Engineer: The target is a DUF1488 family protein from an unclassified Caballeronia.

Target sequence: MELPINQPPLRLTKRGVEFSVMRNNQSIACVMKIEALQQFFWLEPSAADQRILRCFLDGRARIFAVAERKTPICSDNSILLTAKDFRRH

Starting nanobody, numbered sequentially along the chain: QVQLVESGGGLVQAGGSLRLSCAASGIDIRYSDMAWYRQDPGKQRALVARIDINGKTAYDDSVKGRFTISRDNAKNTVHLQMNSLKPEDTAVYYCNAYDYLDSKQYWGQGTQVTVSS

Structure prediction before any mutation:
Amino acid sequence: MELPINQPPLRLTKRGVEFSVMRNNQSIACVMKIEALQQFFWLEPSAADQRILRCFLDGRARIFAVAERKTPICSDNSILLTAKDFRRH
Amino acid sequence: QVQLVESGGGLVQAGGSLRLSCAASGIDIRYSDMAWYRQDPGKQRALVARIDINGKTAYDDSVKGRFTISRDNAKNTVHLQMNSLKPEDTAVYYCNAYDYLDSKQYWGQGTQVTVSS
């Protein structure tokens, strides 16, 4: 039984790795697609769940920077990160 | 099996210092949020300090400026530097980990800190 905590959850679902970023004291829901991890963060095909989460966490500085760049000031409250978001300089 | 083992507690005079250590095994704290809680007899555990996986810290107001939480990921340890200790800091202190890889919380057995006048 997990004790209550205040940390934002990090979850792997069928949509990808679900996480949050903060903007102006608002929590913005984000999803990182697995194919982006495979193409730009060296995730092997058919990786186990814990390996996927480790890959995401090891790359979190770059992933959070991209997510924060996509958050508008007047937010839609949902962000999807795909491989396209990591292709340019 | 995950273990968190606290050390460094004991008896100290008011105004003194202690450094608590928490040695983790069975998890890699690089992927964990780490914290220190305290518990007084008959009360619920209360957050004292926390440090997330990115190194961001937060403190209870009563300890700001006196206590410092730190992590050493290479040694898989977390510390609480406790300076300017007061008698009201007397409590059992617990190490806590939330591991993002398995989505579970872990607790140590606690270490007694006693601050005499």

Analyst: Every structure and outcome here comes from computational prediction, with nothing measured in an assay.

Engineer: What does N54S do in the binder's CDR2?

Analyst: Asn54 hydrogen-bonds to the target's Arg60, and replacing it is predicted to weaken binding. The pose shifts, and serine only grazes target Phe64. Its shorter side chain may be unable to reach the arginine.

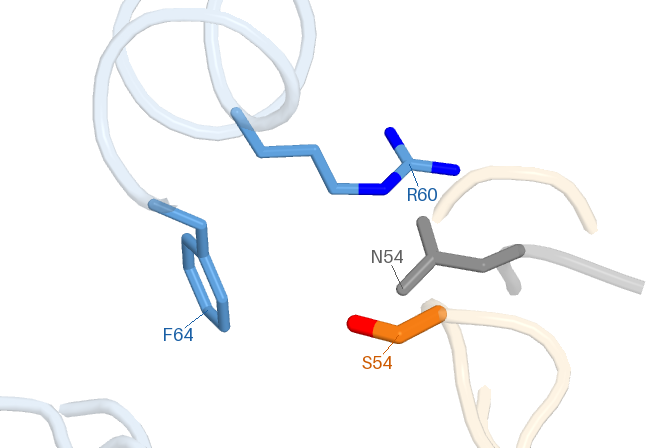
N54S beside target Arg60 and Phe64, with the old side chain in gray, the new one in orange and target residues in blue. Throughout, dashed lines are the polar contacts of just the one model drawn; the description keeps to bonds found in a majority of the models.

Engineer: And I53D, next door?

Analyst: Ile53 lies against target Arg60 and forms a backbone hydrogen bond with it. This variant ranks far lower, so the starting design remains the template. No reliable pose emerges. Aspartate could pair with arginine in principle, but the site may need a nonpolar group against the arginine's hydrocarbon stem.

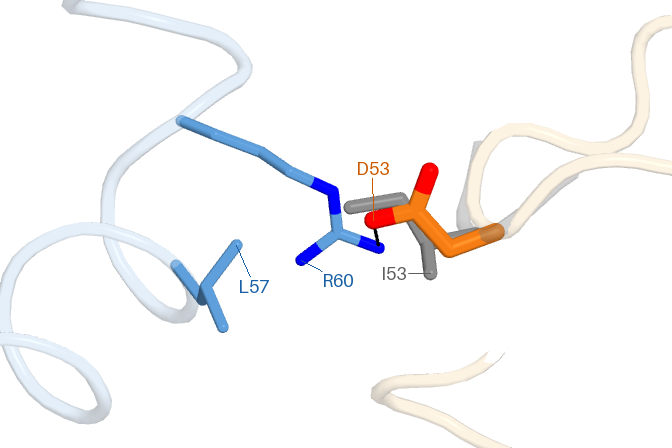
I53D with target Leu57 and Arg60.

Engineer: How about R30D/L101I?

Analyst: Arg30 in CDR1 only brushes target Arg60, while Leu101 in CDR3 rests on the target's helical Gln50, Leu53 and Arg54. The pair is predicted to strengthen binding and becomes the template. In a shifted pose, Asp30 makes a salt bridge and a backbone hydrogen bond with Arg60, and Ile101 adds target Leu57 to the old contacts, although binder Asn54 loses its hydrogen bond. Turning charge repulsion into attraction plausibly helps, but this variant cannot divide the credit.

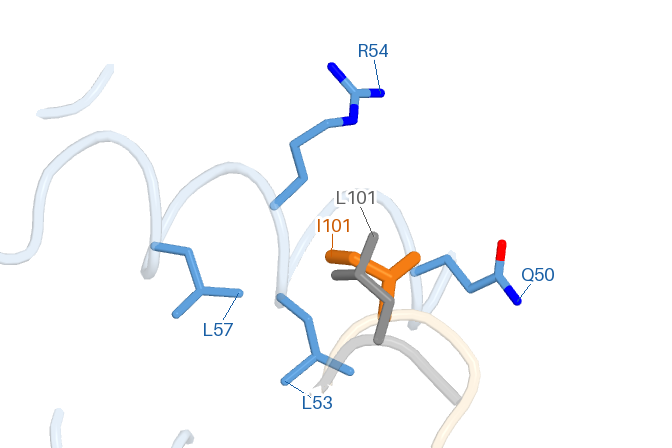
L101I with target Gln50, Leu53, Arg54 and Leu57.

Engineer: What happens with D102T in CDR3?

Analyst: Asp102 has only a glancing contact with target Gln50. The mutation is expected to hurt and is dropped. Threonine meets Gln50 just as faintly, so the contacts don't explain the result.

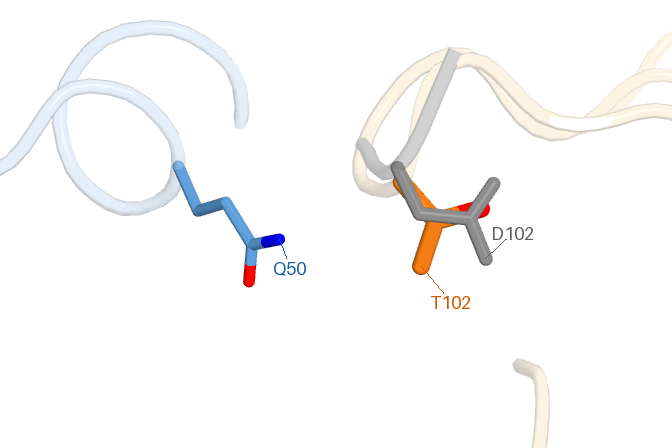
D102T beside target Gln50.

Engineer: And Y100I, in the same loop?

Analyst: Tyr100 sits against Pro8 and Leu10 in a target loop. With isoleucine, the design ranks far below the template and cannot be placed with confidence. A small, branched side chain probably cannot cover that loop as the flat ring does.

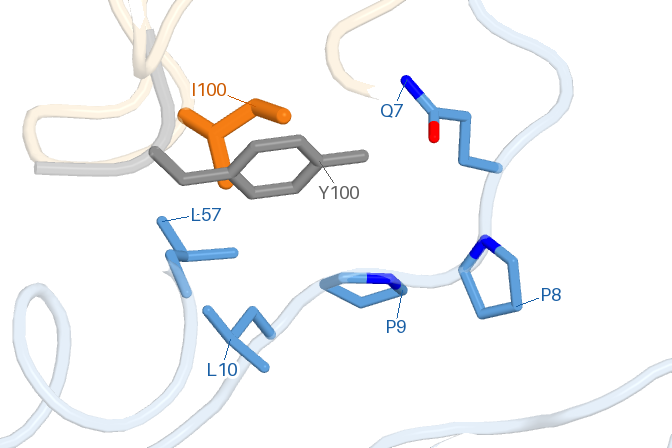
Y100I with target Gln7, Pro8, Pro9, Leu10 and Leu57.

Engineer: What about D33Y in CDR1?

Analyst: In the template, Asp33 has no consistent contact with the target. The variant ranks higher and is the new template. Tyr33 lies along target Asn6, Gln7 and Pro8, while binder Tyr100 gains contact with Gln7 and a hydrogen bond to Pro8's backbone. An uncharged residue here may let this neutral stretch settle against the binder.

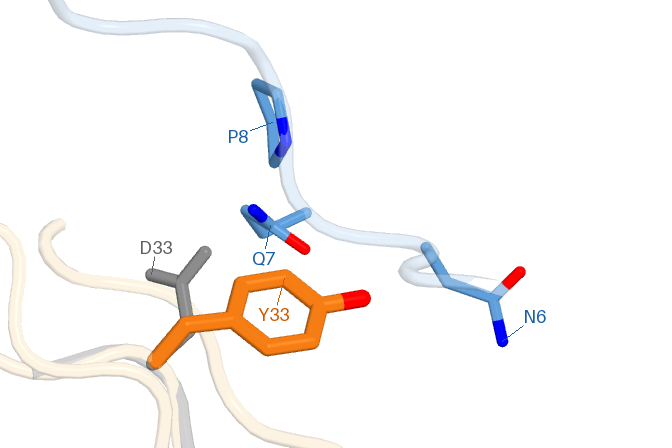
D33Y with target Asn6, Gln7 and Pro8.

Engineer: How does N54D/I101E fare?

Analyst: Asn54 now just skims target Arg60 and Phe64, and Ile101 contacts target Gln50, Leu53 and Arg54. Together the mutations are predicted to weaken binding greatly, leaving no dependable pose. Burying a charge beside the target's Leu53 could be costly, though either mutation may be responsible.

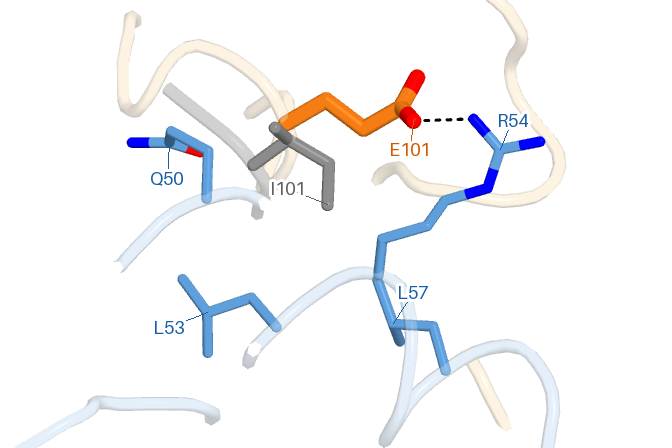
I101E with target Gln50, Leu53, Arg54 and Leu57.

Engineer: And two leucines, I53L/I101L?

Analyst: Binder Ile53 holds target Arg60, and Ile101 covers target Gln50, Leu53 and Arg54. This variant ranks far lower than the template. The pose moves, yet the binder's Leu53 keeps both Arg60 interactions, and Leu101 exchanges packing against Gln50 for a backbone hydrogen bond. Leucine and isoleucine are isomers, so branching probably matters at one or both sites.

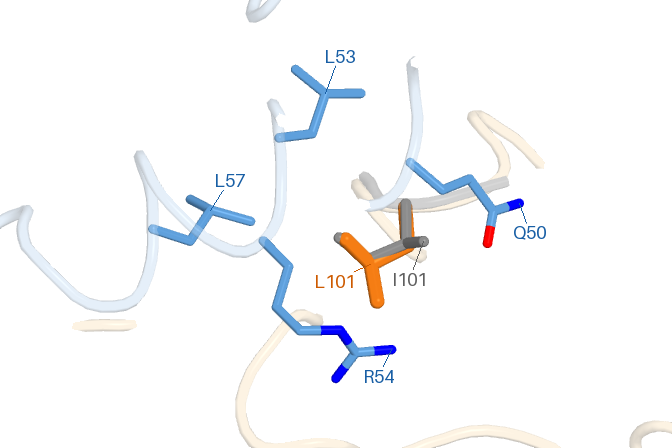
I101L with target Gln50, Leu53, Arg54 and Leu57.

Engineer: What does Y31F/Y33W do to CDR1?

Analyst: Tyr31 leans on target Arg54, Leu57 and Asp58 and hydrogen-bonds to that aspartate, while Tyr33 lines target Asn6 through Pro8. The combination is expected to hurt, so both tyrosines stay. Trp33 keeps the same partners, but Phe31 loses Asp58 altogether. The missing hydroxyl is a likely cause, although the larger tryptophan could contribute.

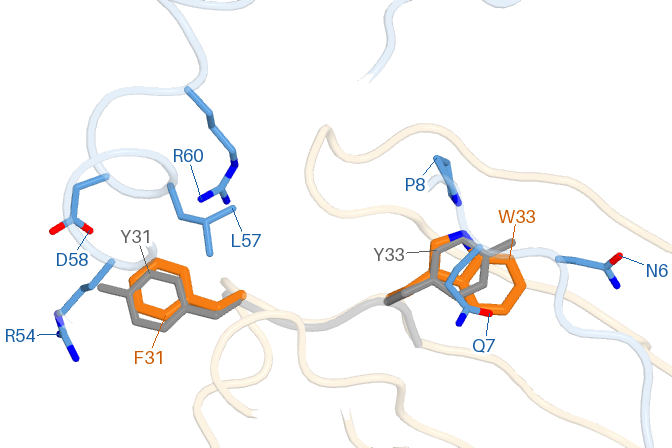
Y31F/Y33W with target Asn6, Gln7, Pro8, Arg54, Leu57, Asp58 and Arg60.

Engineer: How about D30Y/Y98H?

Analyst: Asp30 has its salt bridge and backbone hydrogen bond to target Arg60, and Tyr98 in CDR3 touches target Gln7. The variant ranks lower and is set aside. Tyr30 keeps the backbone bond and lies against Arg60, while His98 keeps the Gln7 contact and adds a hydrogen bond. Losing the salt bridge may outweigh that gain, but neither mutation is isolated.

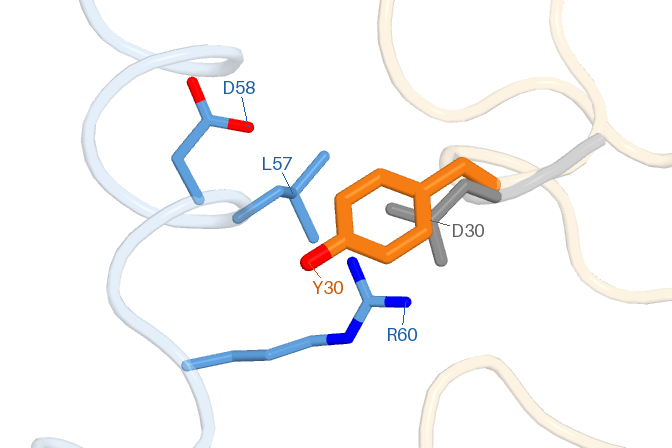
D30Y with target Leu57, Asp58 and Arg60.

Engineer: What comes of Y100W?

Analyst: Tyr100 contacts target Gln7 and Leu10 and hydrogen-bonds to the backbone of Pro8. Predicted binding is much weaker with tryptophan. It lacks that bond and meets target Pro9, Leu10 and Leu57. Binder Leu47 picks up target Pro4, but binder Tyr33 loses Pro8 and Tyr98 loses Gln7. Since isoleucine also fares badly, this site seems to need tyrosine's particular shape and hydroxyl.

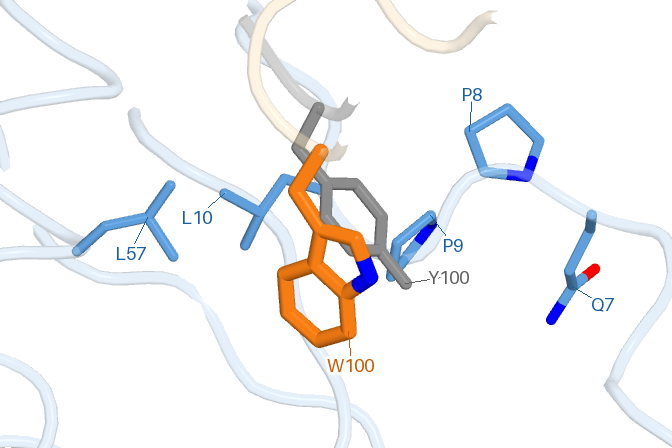
Y100W with target Gln7, Pro8, Pro9, Leu10 and Leu57.

Engineer: And I53L by itself?

Analyst: Ile53 supplies packing and a backbone hydrogen bond at target Arg60. The mutation alone is expected to hurt badly. Leucine preserves both interactions, and binder Asn54 regains its bond to Arg60. However, binder Asp30 loses its backbone bond and sits near the like-charged target Asp58, while binder Tyr33 and Tyr98 lose target Pro8 and Gln7, respectively. The altered branching appears to disturb the fit across the interface.

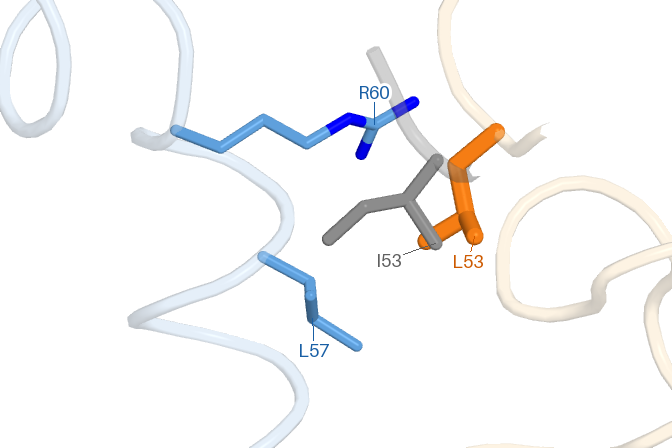
I53L with target Leu57 and Arg60.

Engineer: Where does Y33L/I101W land?

Analyst: Tyr33 lines target Asn6, Gln7 and Pro8, and Ile101 sits on target Gln50, Leu53 and Arg54. The variant ranks far below the template, with no trustworthy pose. Tryptophan may be too bulky for the helix surface, but this pair alone cannot show that.

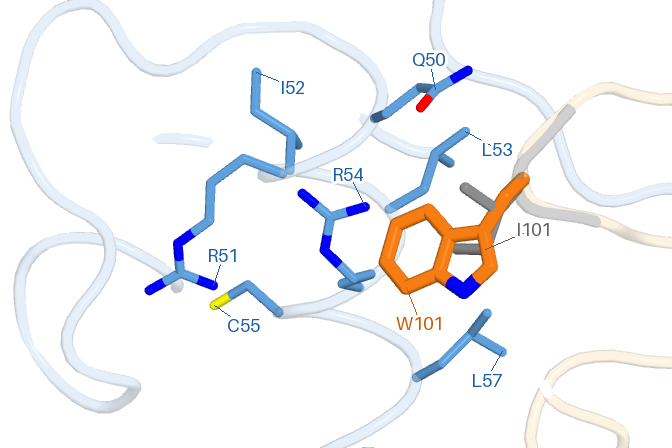
I101W laid onto the template's pose, with target residues including Gln50, Leu53, Arg54 and Leu57.

Engineer: What if the pair is Y33L/D102Q?

Analyst: Tyr33 has those same loop contacts, and Asp102 grazes target Gln50. Predicted binding is about unchanged, and the template stays. Leu33 only brushes target Gln7 and Pro8, and Gln102 remains marginal at Gln50. Unless the mutations offset each other, the benefit of D33Y may owe more to removing aspartate than to adding a ring. This also casts suspicion on I101W in the previous variant.

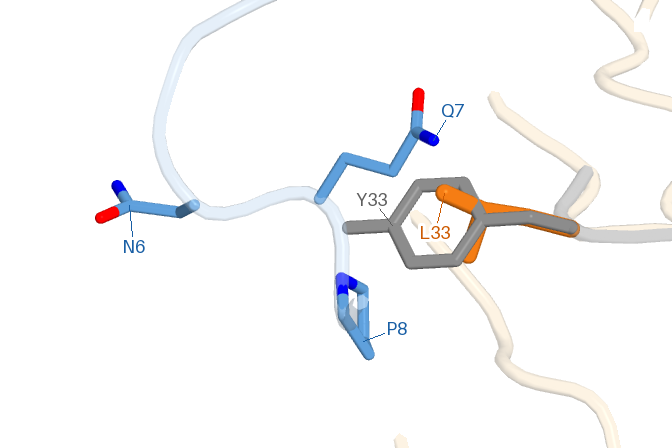
Y33L with target Asn6, Gln7 and Pro8.

Engineer: And I53T/D102S?

Analyst: Ile53 rests on target Arg60, with Asp102 at the edge of target Gln50. These mutations are predicted to weaken binding and are not kept. Thr53 retains the backbone hydrogen bond but loses the packing, and Ser102 hardly engages Gln50. That fits a need for isoleucine's nonpolar shape, although D102S may share the blame.

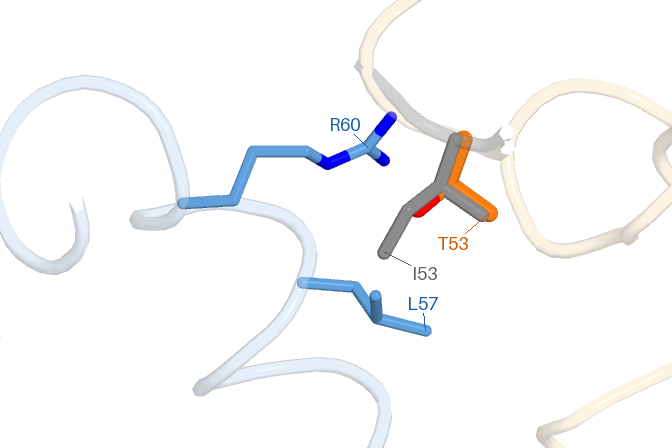
I53T with target Leu57 and Arg60.

Engineer: What does I101L do alone?

Analyst: Ile101 contacts target Gln50, Leu53 and Arg54. Restoring leucine ranks lower. It keeps all those partners and adds a backbone hydrogen bond to Gln50, so the contacts don't account for the drop. The result does suggest that L101I contributes to the gain from R30D/L101I.

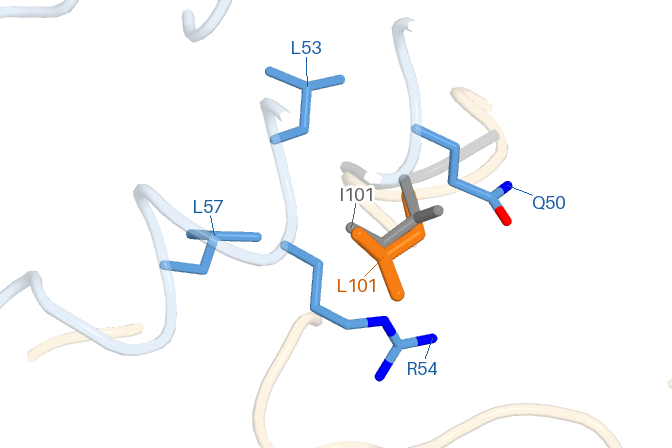
I101L with target Gln50, Leu53, Arg54 and Leu57.

Engineer: Which design is best overall?

Analyst: The template carrying R30D/D33Y/L101I. It ranks far higher than the start, and its interface is predicted with moderate confidence.

Final sequence: QVQLVESGGGLVQAGGSLRLSCAASGIDIDYSYMAWYRQDPGKQRALVARIDINGKTAYDDSVKGRFTISRDNAKNTVHLQMNSLKPEDTAVYYCNAYDYIDSKQYWGQGTQVTVSS

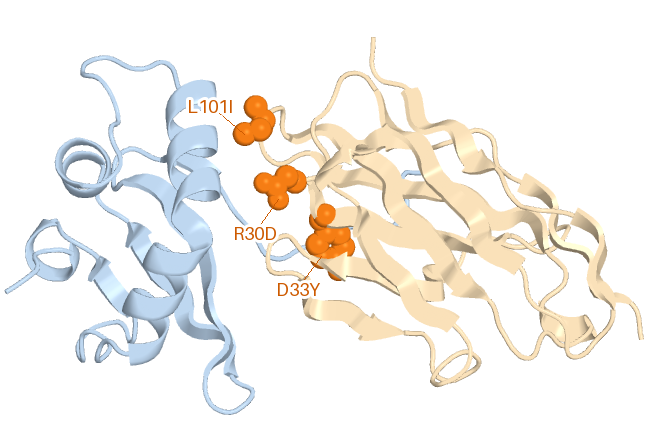
The final complex, with the target in pale blue, the binder in pale orange and the side chains changed by R30D/D33Y/L101I as orange spheres.

Engineer: So what does this target want from a binder?

Analyst: The predictions favor a binder that grips both its helical surface and its N-terminal loop. On the helical side, they favor binder Asp30 for a salt bridge to target Arg60, Ile53 to pack against that arginine, and Tyr31 to cover target Arg54 and Leu57 while bonding to Asp58. At binder position 101, compact, nonpolar isoleucine best suits target Gln50, Leu53 and Arg54.

Along the loop, they favor binder Tyr100, whose ring meets target Gln7 and Leu10 and which bonds to Pro8's backbone. Binder Tyr98 and an uncharged residue at 33 support it. Tyrosine serves at 33, and leucine may too.

The predictions argue against aspartate or leucine at binder position 53, isoleucine or tryptophan at 100, and leucine at 101. Serine at 54 and threonine at 102 also rank lower. Less certainly, because the evidence comes from paired mutations, they discourage charge or bulk at 101 and giving up the acid at 30 or the hydroxyl at 31.